# Side-chain swaps in a minibinder against plasmid stabilization protein

The target is plasmid stabilization protein.

Target sequence: MTYSFHPDAEVELNASVDYYQECKDGLGAEFAYEVQKTIQRILEYPTAWQKLDEEIRRCLTNRFPFGIIYYQRDNEIIILAVMQLHRKPNYWKERKI

Starting binder sequence: DAARERRRQLIQILNFFAQFLRIMFRMLRKALRRERSGGESSEESISSILSQISRMLSMMLSMLEQALEEAEEQ

Predicted starting complex, target first:
């Protein structure tokens, strides 16, 4: 099983890492590690996580108020968003093709 | 053809972790540059980043070992 980031999701990941690093030294790295673990859970169990619609799911991070929005195409997981949970829902919908 | 599929699987595991390790090394470089002006903060940041890198490497190695064992067992 492979995966890829939508460009906007990659921007969100990097921006959030930088935000947490500015909040406290080392916290950005902790956030990046947590996102990596969350994606690993998705790759191991792609259908285990909450459905948001017919094709799109969300896997929550354990320590941060974030959800990883994704869908599966063939044998590839596409990461649509690294979403702060208090943002407007569905802002990522236009990213899906 | 089992050997080609195993190689493909190993490469996918390596690419997965490489993306996040690049982020970690970027954070480490930033922390090292800031050390000259911040001292104590930089030490805690460097230690945390190194800990996260170590945890990622351990996880990567575990996944690689498991993939190799599965391929050898049929």

All structures and outcomes here come from computation, and none has been measured by experiment.

1. Binder Gln12, in the first helix, rests against target Thr2. Would Gln12Glu help or hurt the interaction? Neither, really, by prediction, so the starting sequence remains the working design. Glu12 keeps Thr2 and hydrogen-bonds to the target's Met1 backbone, but a hydrogen bond lost elsewhere may offset this.

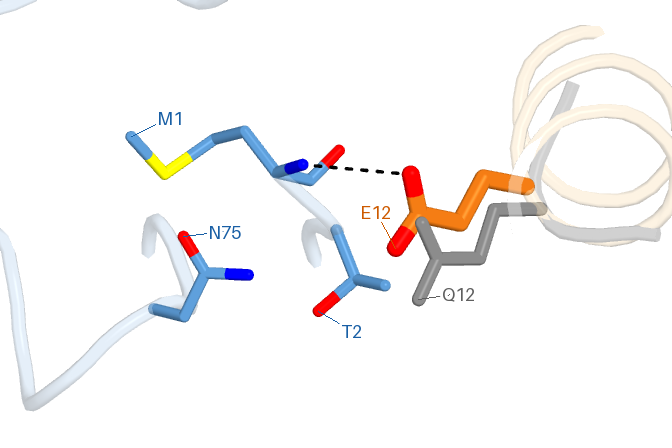
Gln12Glu beside target Met1 and Thr2, with the old side chain gray, the new one orange and target residues blue. Throughout, dashed lines are the polar contacts of just the one model drawn; the discussion ignores those that don't recur across predictions.

2. Binder Met24 touches target Ala29, Ala32 and Tyr33, while Arg55, in the binder's second helix, meets Tyr33 near the target's like-charged Lys37. Does binding get worse or better with Met24Leu/Arg55Phe? Worse, the prediction says. No reliable pose emerges, and neither swap can be blamed alone.

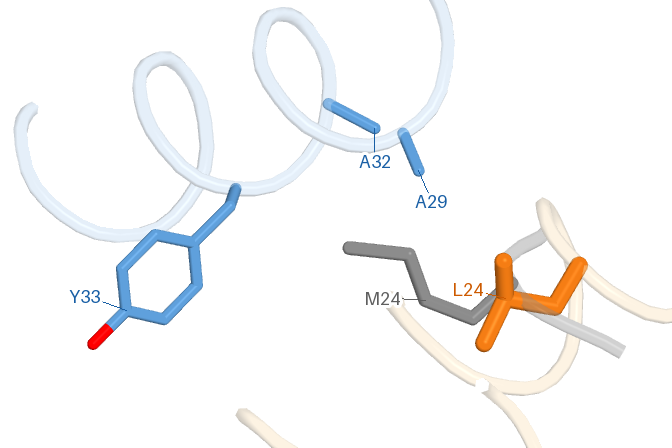
Met24Leu with target Ala29, Ala32 and Tyr33.

3. Binder Gln52, in the second helix, lies across target Ala29, Glu30 and Tyr33. Does Gln52Met weaken the interaction? No, the predicted interaction tightens, and the swap joins the working design. Met52 touches the same residues, and its nonpolar chain probably suits the alanine methyl and tyrosine ring better than an amide does.

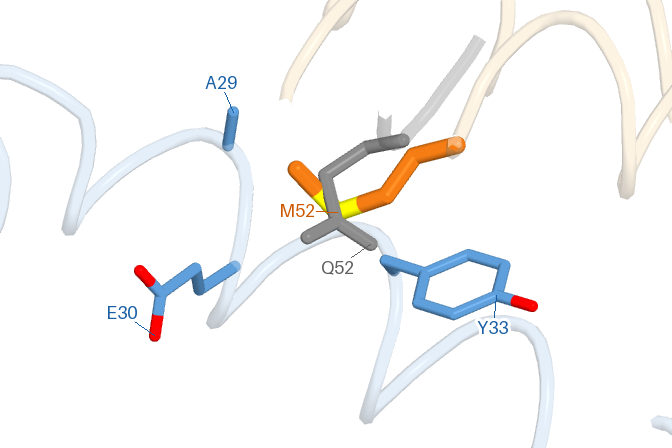
Gln52Met with target Ala29, Glu30 and Tyr33.

4. Binder Gln12 contacts target Thr2, and binder Arg55 leans on target Tyr33. How does Gln12Glu/Arg55Ile bind compared with the working design? It is predicted to bind far more weakly, with no dependable placement. Since Gln12Glu alone is neutral in the starting design, suspicion falls on Ile55, whose short, branched chain may not reach the ring.

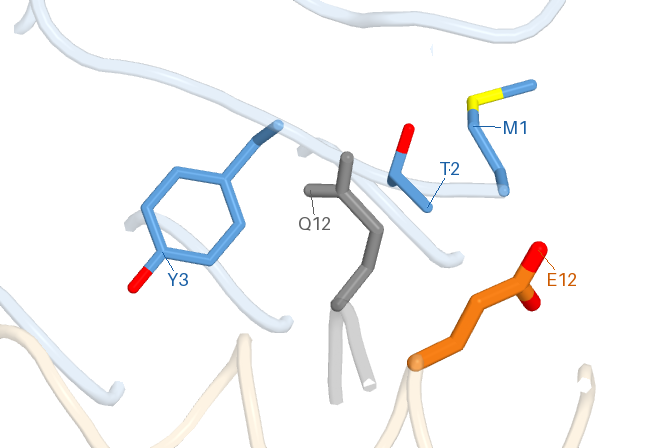
Gln12Glu with target Met1, Thr2 and Tyr3.

5. Binder Met56, in the second helix, sits on target Tyr33 and Gln36, and binder Gln12 on target Thr2. Would Gln12Val/Met56Gln help or hurt? Hurt, according to the calculation. Both positions keep their partners, and Gln56 even adds a hydrogen bond to Gln36. Burying a polar amide may cost more than that bond returns, though Val12 could also contribute.

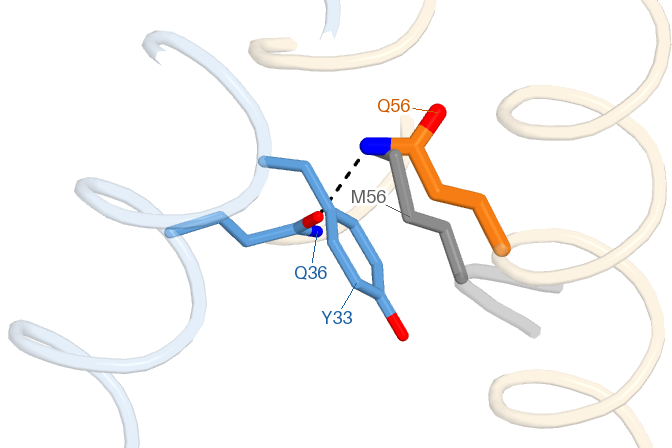
Met56Gln with target Tyr33 and Gln36.

6. Binder Lys30, late in the first helix, only grazes target Asp18, Gln21 and Glu22. Is binding worse or better with Lys30Glu? Most likely neither, as modelled, and Lys30 stays. Glu30 just brushes Gln21, suggesting a position too peripheral for its charge to matter much.

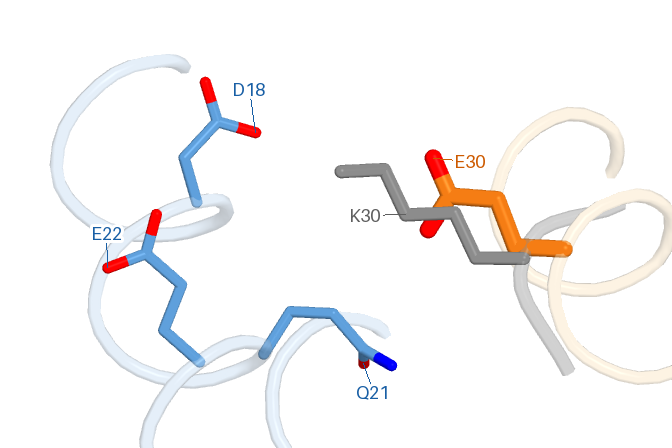
Lys30Glu with target Asp18, Gln21 and Glu22.

7. Binder Arg34, in the first helix, touches target Asp25, and Ile49, in the second, touches target Ala29. Does Arg34Leu/Ile49Met weaken the interaction? Yes, the computed interaction weakens greatly. The pose becomes uncertain, leaving open whether the lost charge or the reshaped nonpolar side chain is responsible.

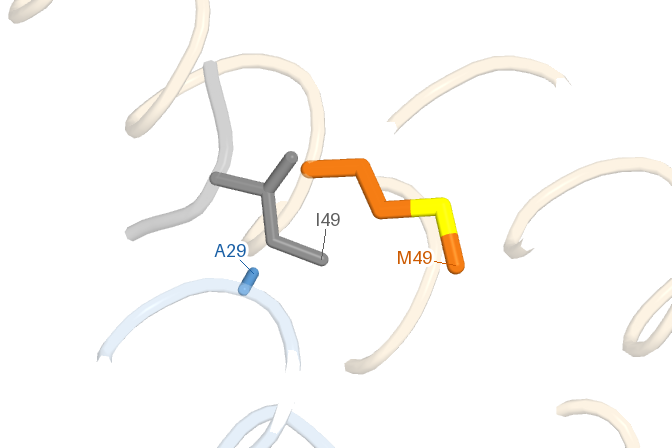
Ile49Met with target Ala29.

8. Binder Met56 lies against target Tyr33 and Gln36. How does the Met56Gly variant compare with the working design? Its predicted binding is much weaker, and no convincing complex appears. Glycine removes the side chain and tends to destabilize helices, and either effect could explain the loss.

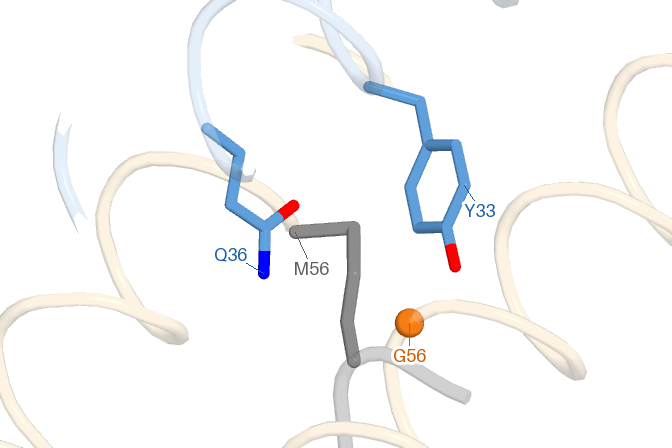
Met56Gly with target Tyr33 and Gln36.

9. Binder Gln12 meets target Thr2, while Ser41, in the binder's loop, makes no lasting contact. Would Gln12Tyr/Ser41Tyr help or hurt? Hurt, and badly, by prediction. The binder cannot be placed with confidence, so contacts do not reveal which tyrosine causes trouble.

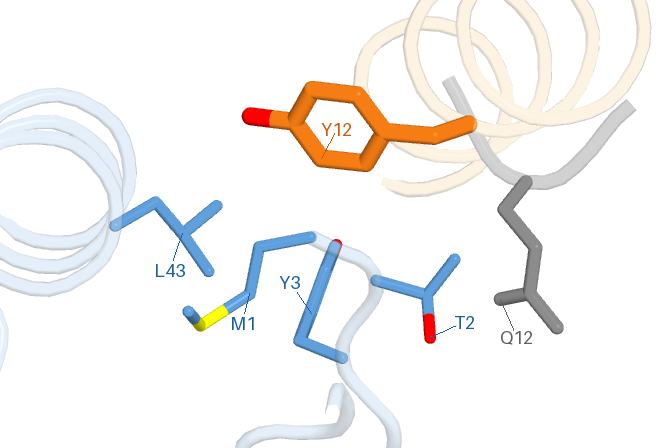
Gln12Tyr with target Met1, Thr2, Tyr3 and Leu43.

10. Binder Gln12 touches target Thr2, and Asn15, one helical turn along, skims target Tyr3. Does binding get worse or better with Gln12Ile/Asn15Leu? Far worse, the calculation suggests, with no trustworthy pose. Polar side chains may better suit the backbone of this target strand, but the swaps are not tested separately.

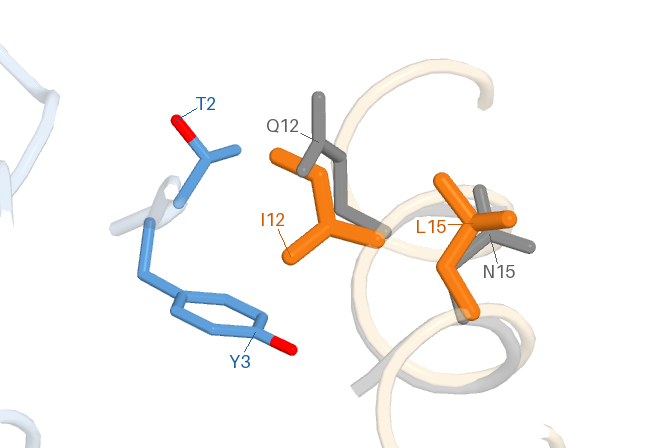
Gln12Ile/Asn15Leu laid onto the earlier design's pose, with target Thr2 and Tyr3.

11. Binder Met52 spans target Ala29, Glu30 and Tyr33. Does Met52Val weaken the interaction? Yes, it is predicted to, so methionine stays. Val52 keeps Ala29 and Tyr33 but no longer reaches Glu30. Being nonpolar seems insufficient here: length probably matters too, and valine is less at home in a helix.

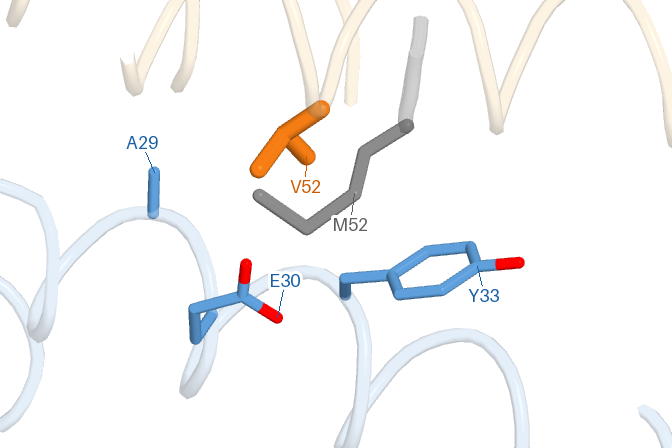
Met52Val with target Ala29, Glu30 and Tyr33.

12. Binder Arg26, in the first helix, hydrogen-bonds to target Asn14 and forms a salt bridge with target Asp18. How does Arg26Glu bind relative to the working design? Far more weakly, as computed, and without a settled pose. The reversal probably replaces attraction to Asp18 with repulsion between two carboxylates.

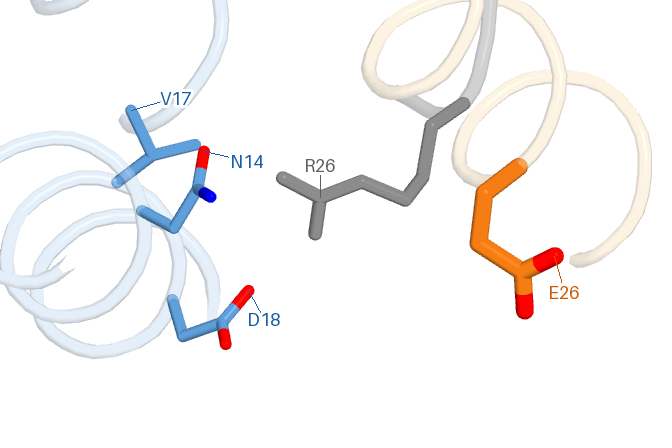
Arg26Glu with target Asn14, Val17 and Asp18.

13. Binder Gln19, midway along the first helix, hydrogen-bonds to target Tyr3 and touches target Phe5. Would Gln19Tyr help or hurt? Help, the prediction says, and the swap is kept. Tyr19 gives up the Tyr3 bond, but lies against target Phe5, Glu10 and Leu13 and hydrogen-bonds to target Glu10 and Asn14. The larger, less polar side chain probably covers this patch better.

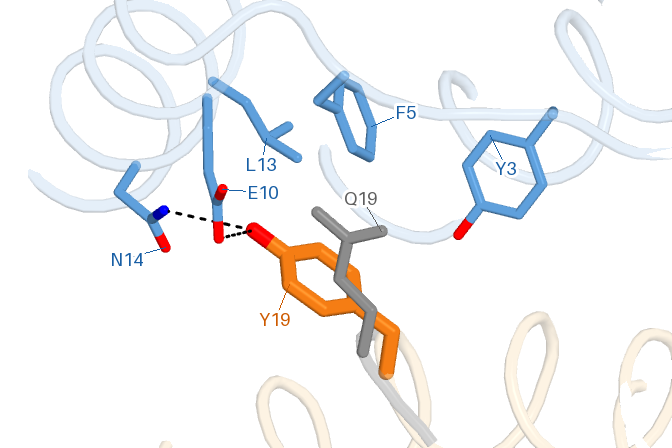
Gln19Tyr with target Tyr3, Phe5, Glu10, Leu13 and Asn14.

14. Binder Arg34 now scarcely reaches target Asp25, while binder Met56 contacts target Tyr33 and Gln36. Is binding worse or better with Arg34Asn/Met56Glu? Much worse, as modelled. Neither new residue holds a contact, and the binder shifts, losing its Phe16 contacts with target Tyr3 and Ile39. Given the earlier results at position 56, placing a charge there is the likelier cause.

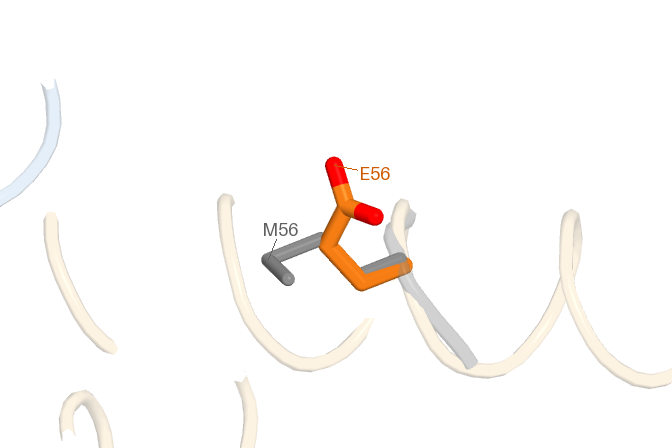
Met56Glu, with the old binder laid onto the new pose and no target residue close enough to draw.

15. Binder Asn15 has no steady partner, while its neighbor Phe16 sits among target Tyr3, Gln36, Ile39 and Gln40. Does Asn15Arg/Phe16Leu weaken the interaction? No, the computed interaction tightens, and both swaps carry forward. Arg15 lies against Tyr3 and hydrogen-bonds to its backbone, while Leu16 keeps the phenylalanine's partners. Binder Gln9 gains a bond to the target's Leu43 backbone, and binder Ile13 reaches target Gln40 and Glu44. The smaller leucine may let the helix settle closer, but the credit cannot be divided.

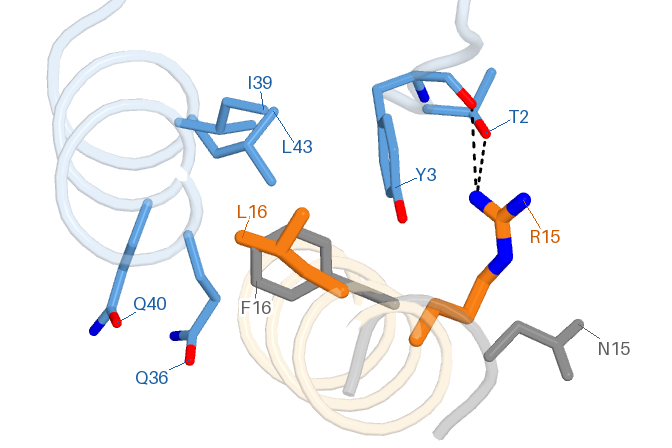
Asn15Arg/Phe16Leu with target Thr2, Tyr3, Gln36, Ile39, Gln40 and Leu43.

16. In the binder's second helix, Ser45 hydrogen-bonds to target Gln21 and touches target Asp25, and Met59 touches target Tyr33. How does Ser45Ala/Met59Asp compare with the working design? It is predicted to bind more tightly and takes its place. Ala45 keeps only the Asp25 contact, while Asp59 hydrogen-bonds to Tyr33 and forms a salt bridge with target Lys37. That charge pair plausibly drives the gain, though alanine's preference for helices may contribute.

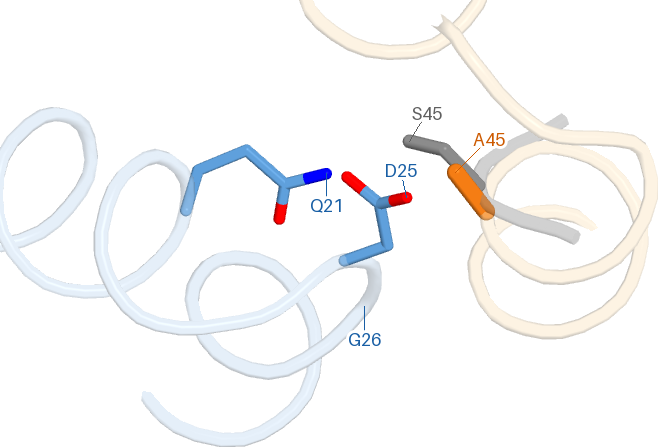
Ser45Ala with target Gln21, Asp25 and Gly26.

17. Binder Arg55 rests on target Tyr33. Would Arg55Lys help or hurt? Neither, really, in the calculation, and arginine remains. Lys55 keeps the contact, presumably because it offers a similarly long, flexible, positively charged chain.

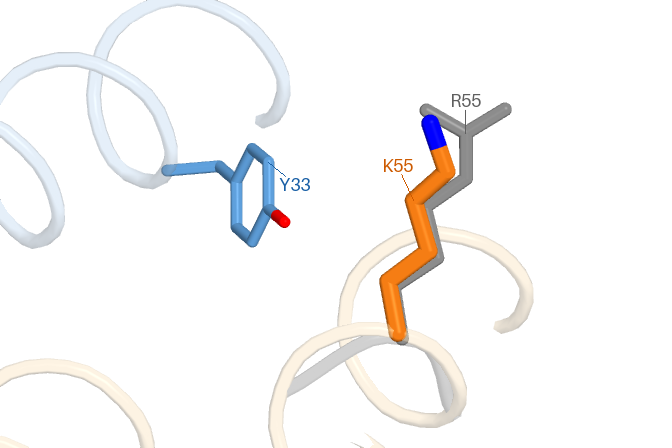
Arg55Lys with target Tyr33.

18. Binder Tyr19 contacts target Phe5, Glu10 and Leu13, with a hydrogen bond to Glu10, and binder Arg34 now forms a salt bridge with target Glu22. Does binding get worse or better with Tyr19Met/Arg34Asn? Most likely neither, by prediction, so the working design stands. Met19 still touches Phe5 and Glu10, while Asn34 has no stable partner. This suggests that packing matters more than hydrogen bonding at position 19, and that the Arg34 bridge is dispensable.

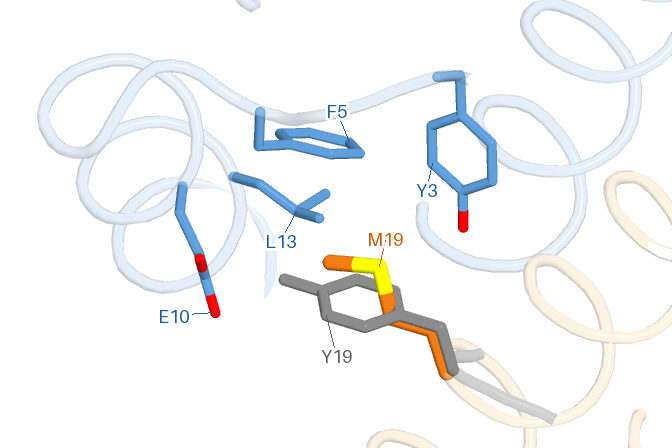
Tyr19Met with target Tyr3, Phe5, Glu10 and Leu13.

19. Binder Gln12 now touches target Thr2 and Tyr3 and bonds to the Tyr3 backbone, while binder Glu44, early in the second helix, has no regular contact. Does Gln12Glu/Glu44Arg weaken the interaction? No, the modelled interaction is essentially unaffected, and neither swap is kept. Glu12 reproduces the glutamine's contacts and Arg44 merely grazes target Asp25, which probably explains why little changes.

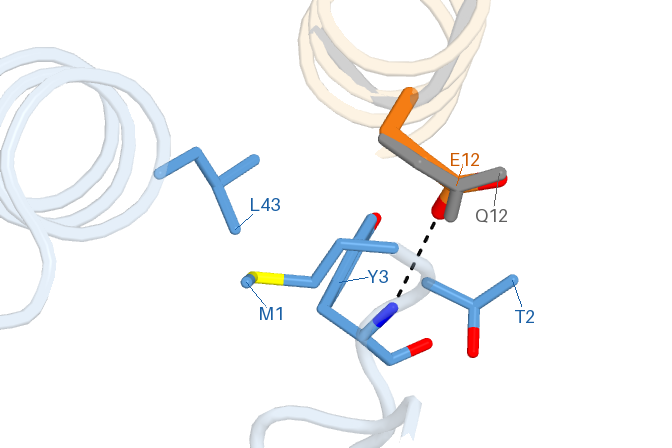
Gln12Glu with target Met1, Thr2, Tyr3 and Leu43.

The best design overall is variant 16, which carries Asn15Arg/Phe16Leu/Gln19Tyr/Ser45Ala/Gln52Met/Met59Asp. It is predicted to bind far better than the starting design, with a confidently modelled interface.

Final binder sequence: DAARERRRQLIQILRLFAYFLRIMFRMLRKALRRERSGGESSEEAISSILSMISRMLSDMLSMLEQALEEAEEQ

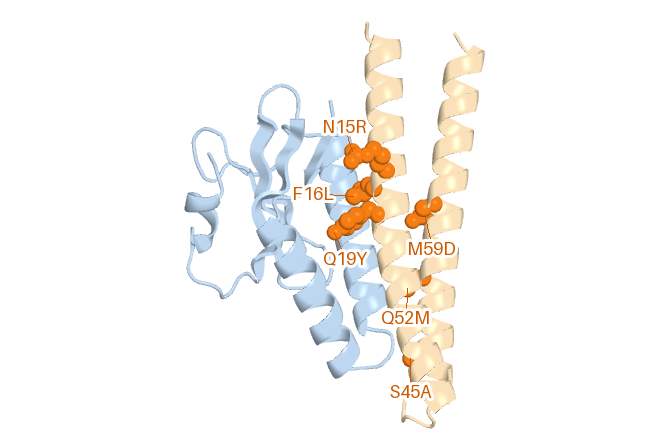
The whole final complex, with the target pale blue, the binder pale orange and side chains that differ from the start as orange spheres.

Against this target, the predictions favor a first helix with a largely nonpolar face. Binder Leu16, Phe20, Met24 and Met27 follow the target helix from Gln40 back to Gly28, and a large side chain at position 19, tyrosine or apparently methionine, covers target Phe5. Polar binder residues flank this face: Gln12 and Arg15 bond to the target's Tyr3 backbone, and Arg26 pairs with target Asp18.

On the binder's second helix, the predictions favor surrounding target Tyr33 with methionines at 52 and 56 and arginine or lysine at 55. Asp59, favored together with Ala45, adds a negative charge opposite target Lys37.

The predictions argue against an acid at binder position 26, valine at 52 and glycine at 56. Less certainly, because the evidence comes from paired swaps, they disfavor polar residues at 56 and hydrophobic ones at 12 and 55. Charges at the binder's peripheral positions 30, 34 and 44 appear to matter little.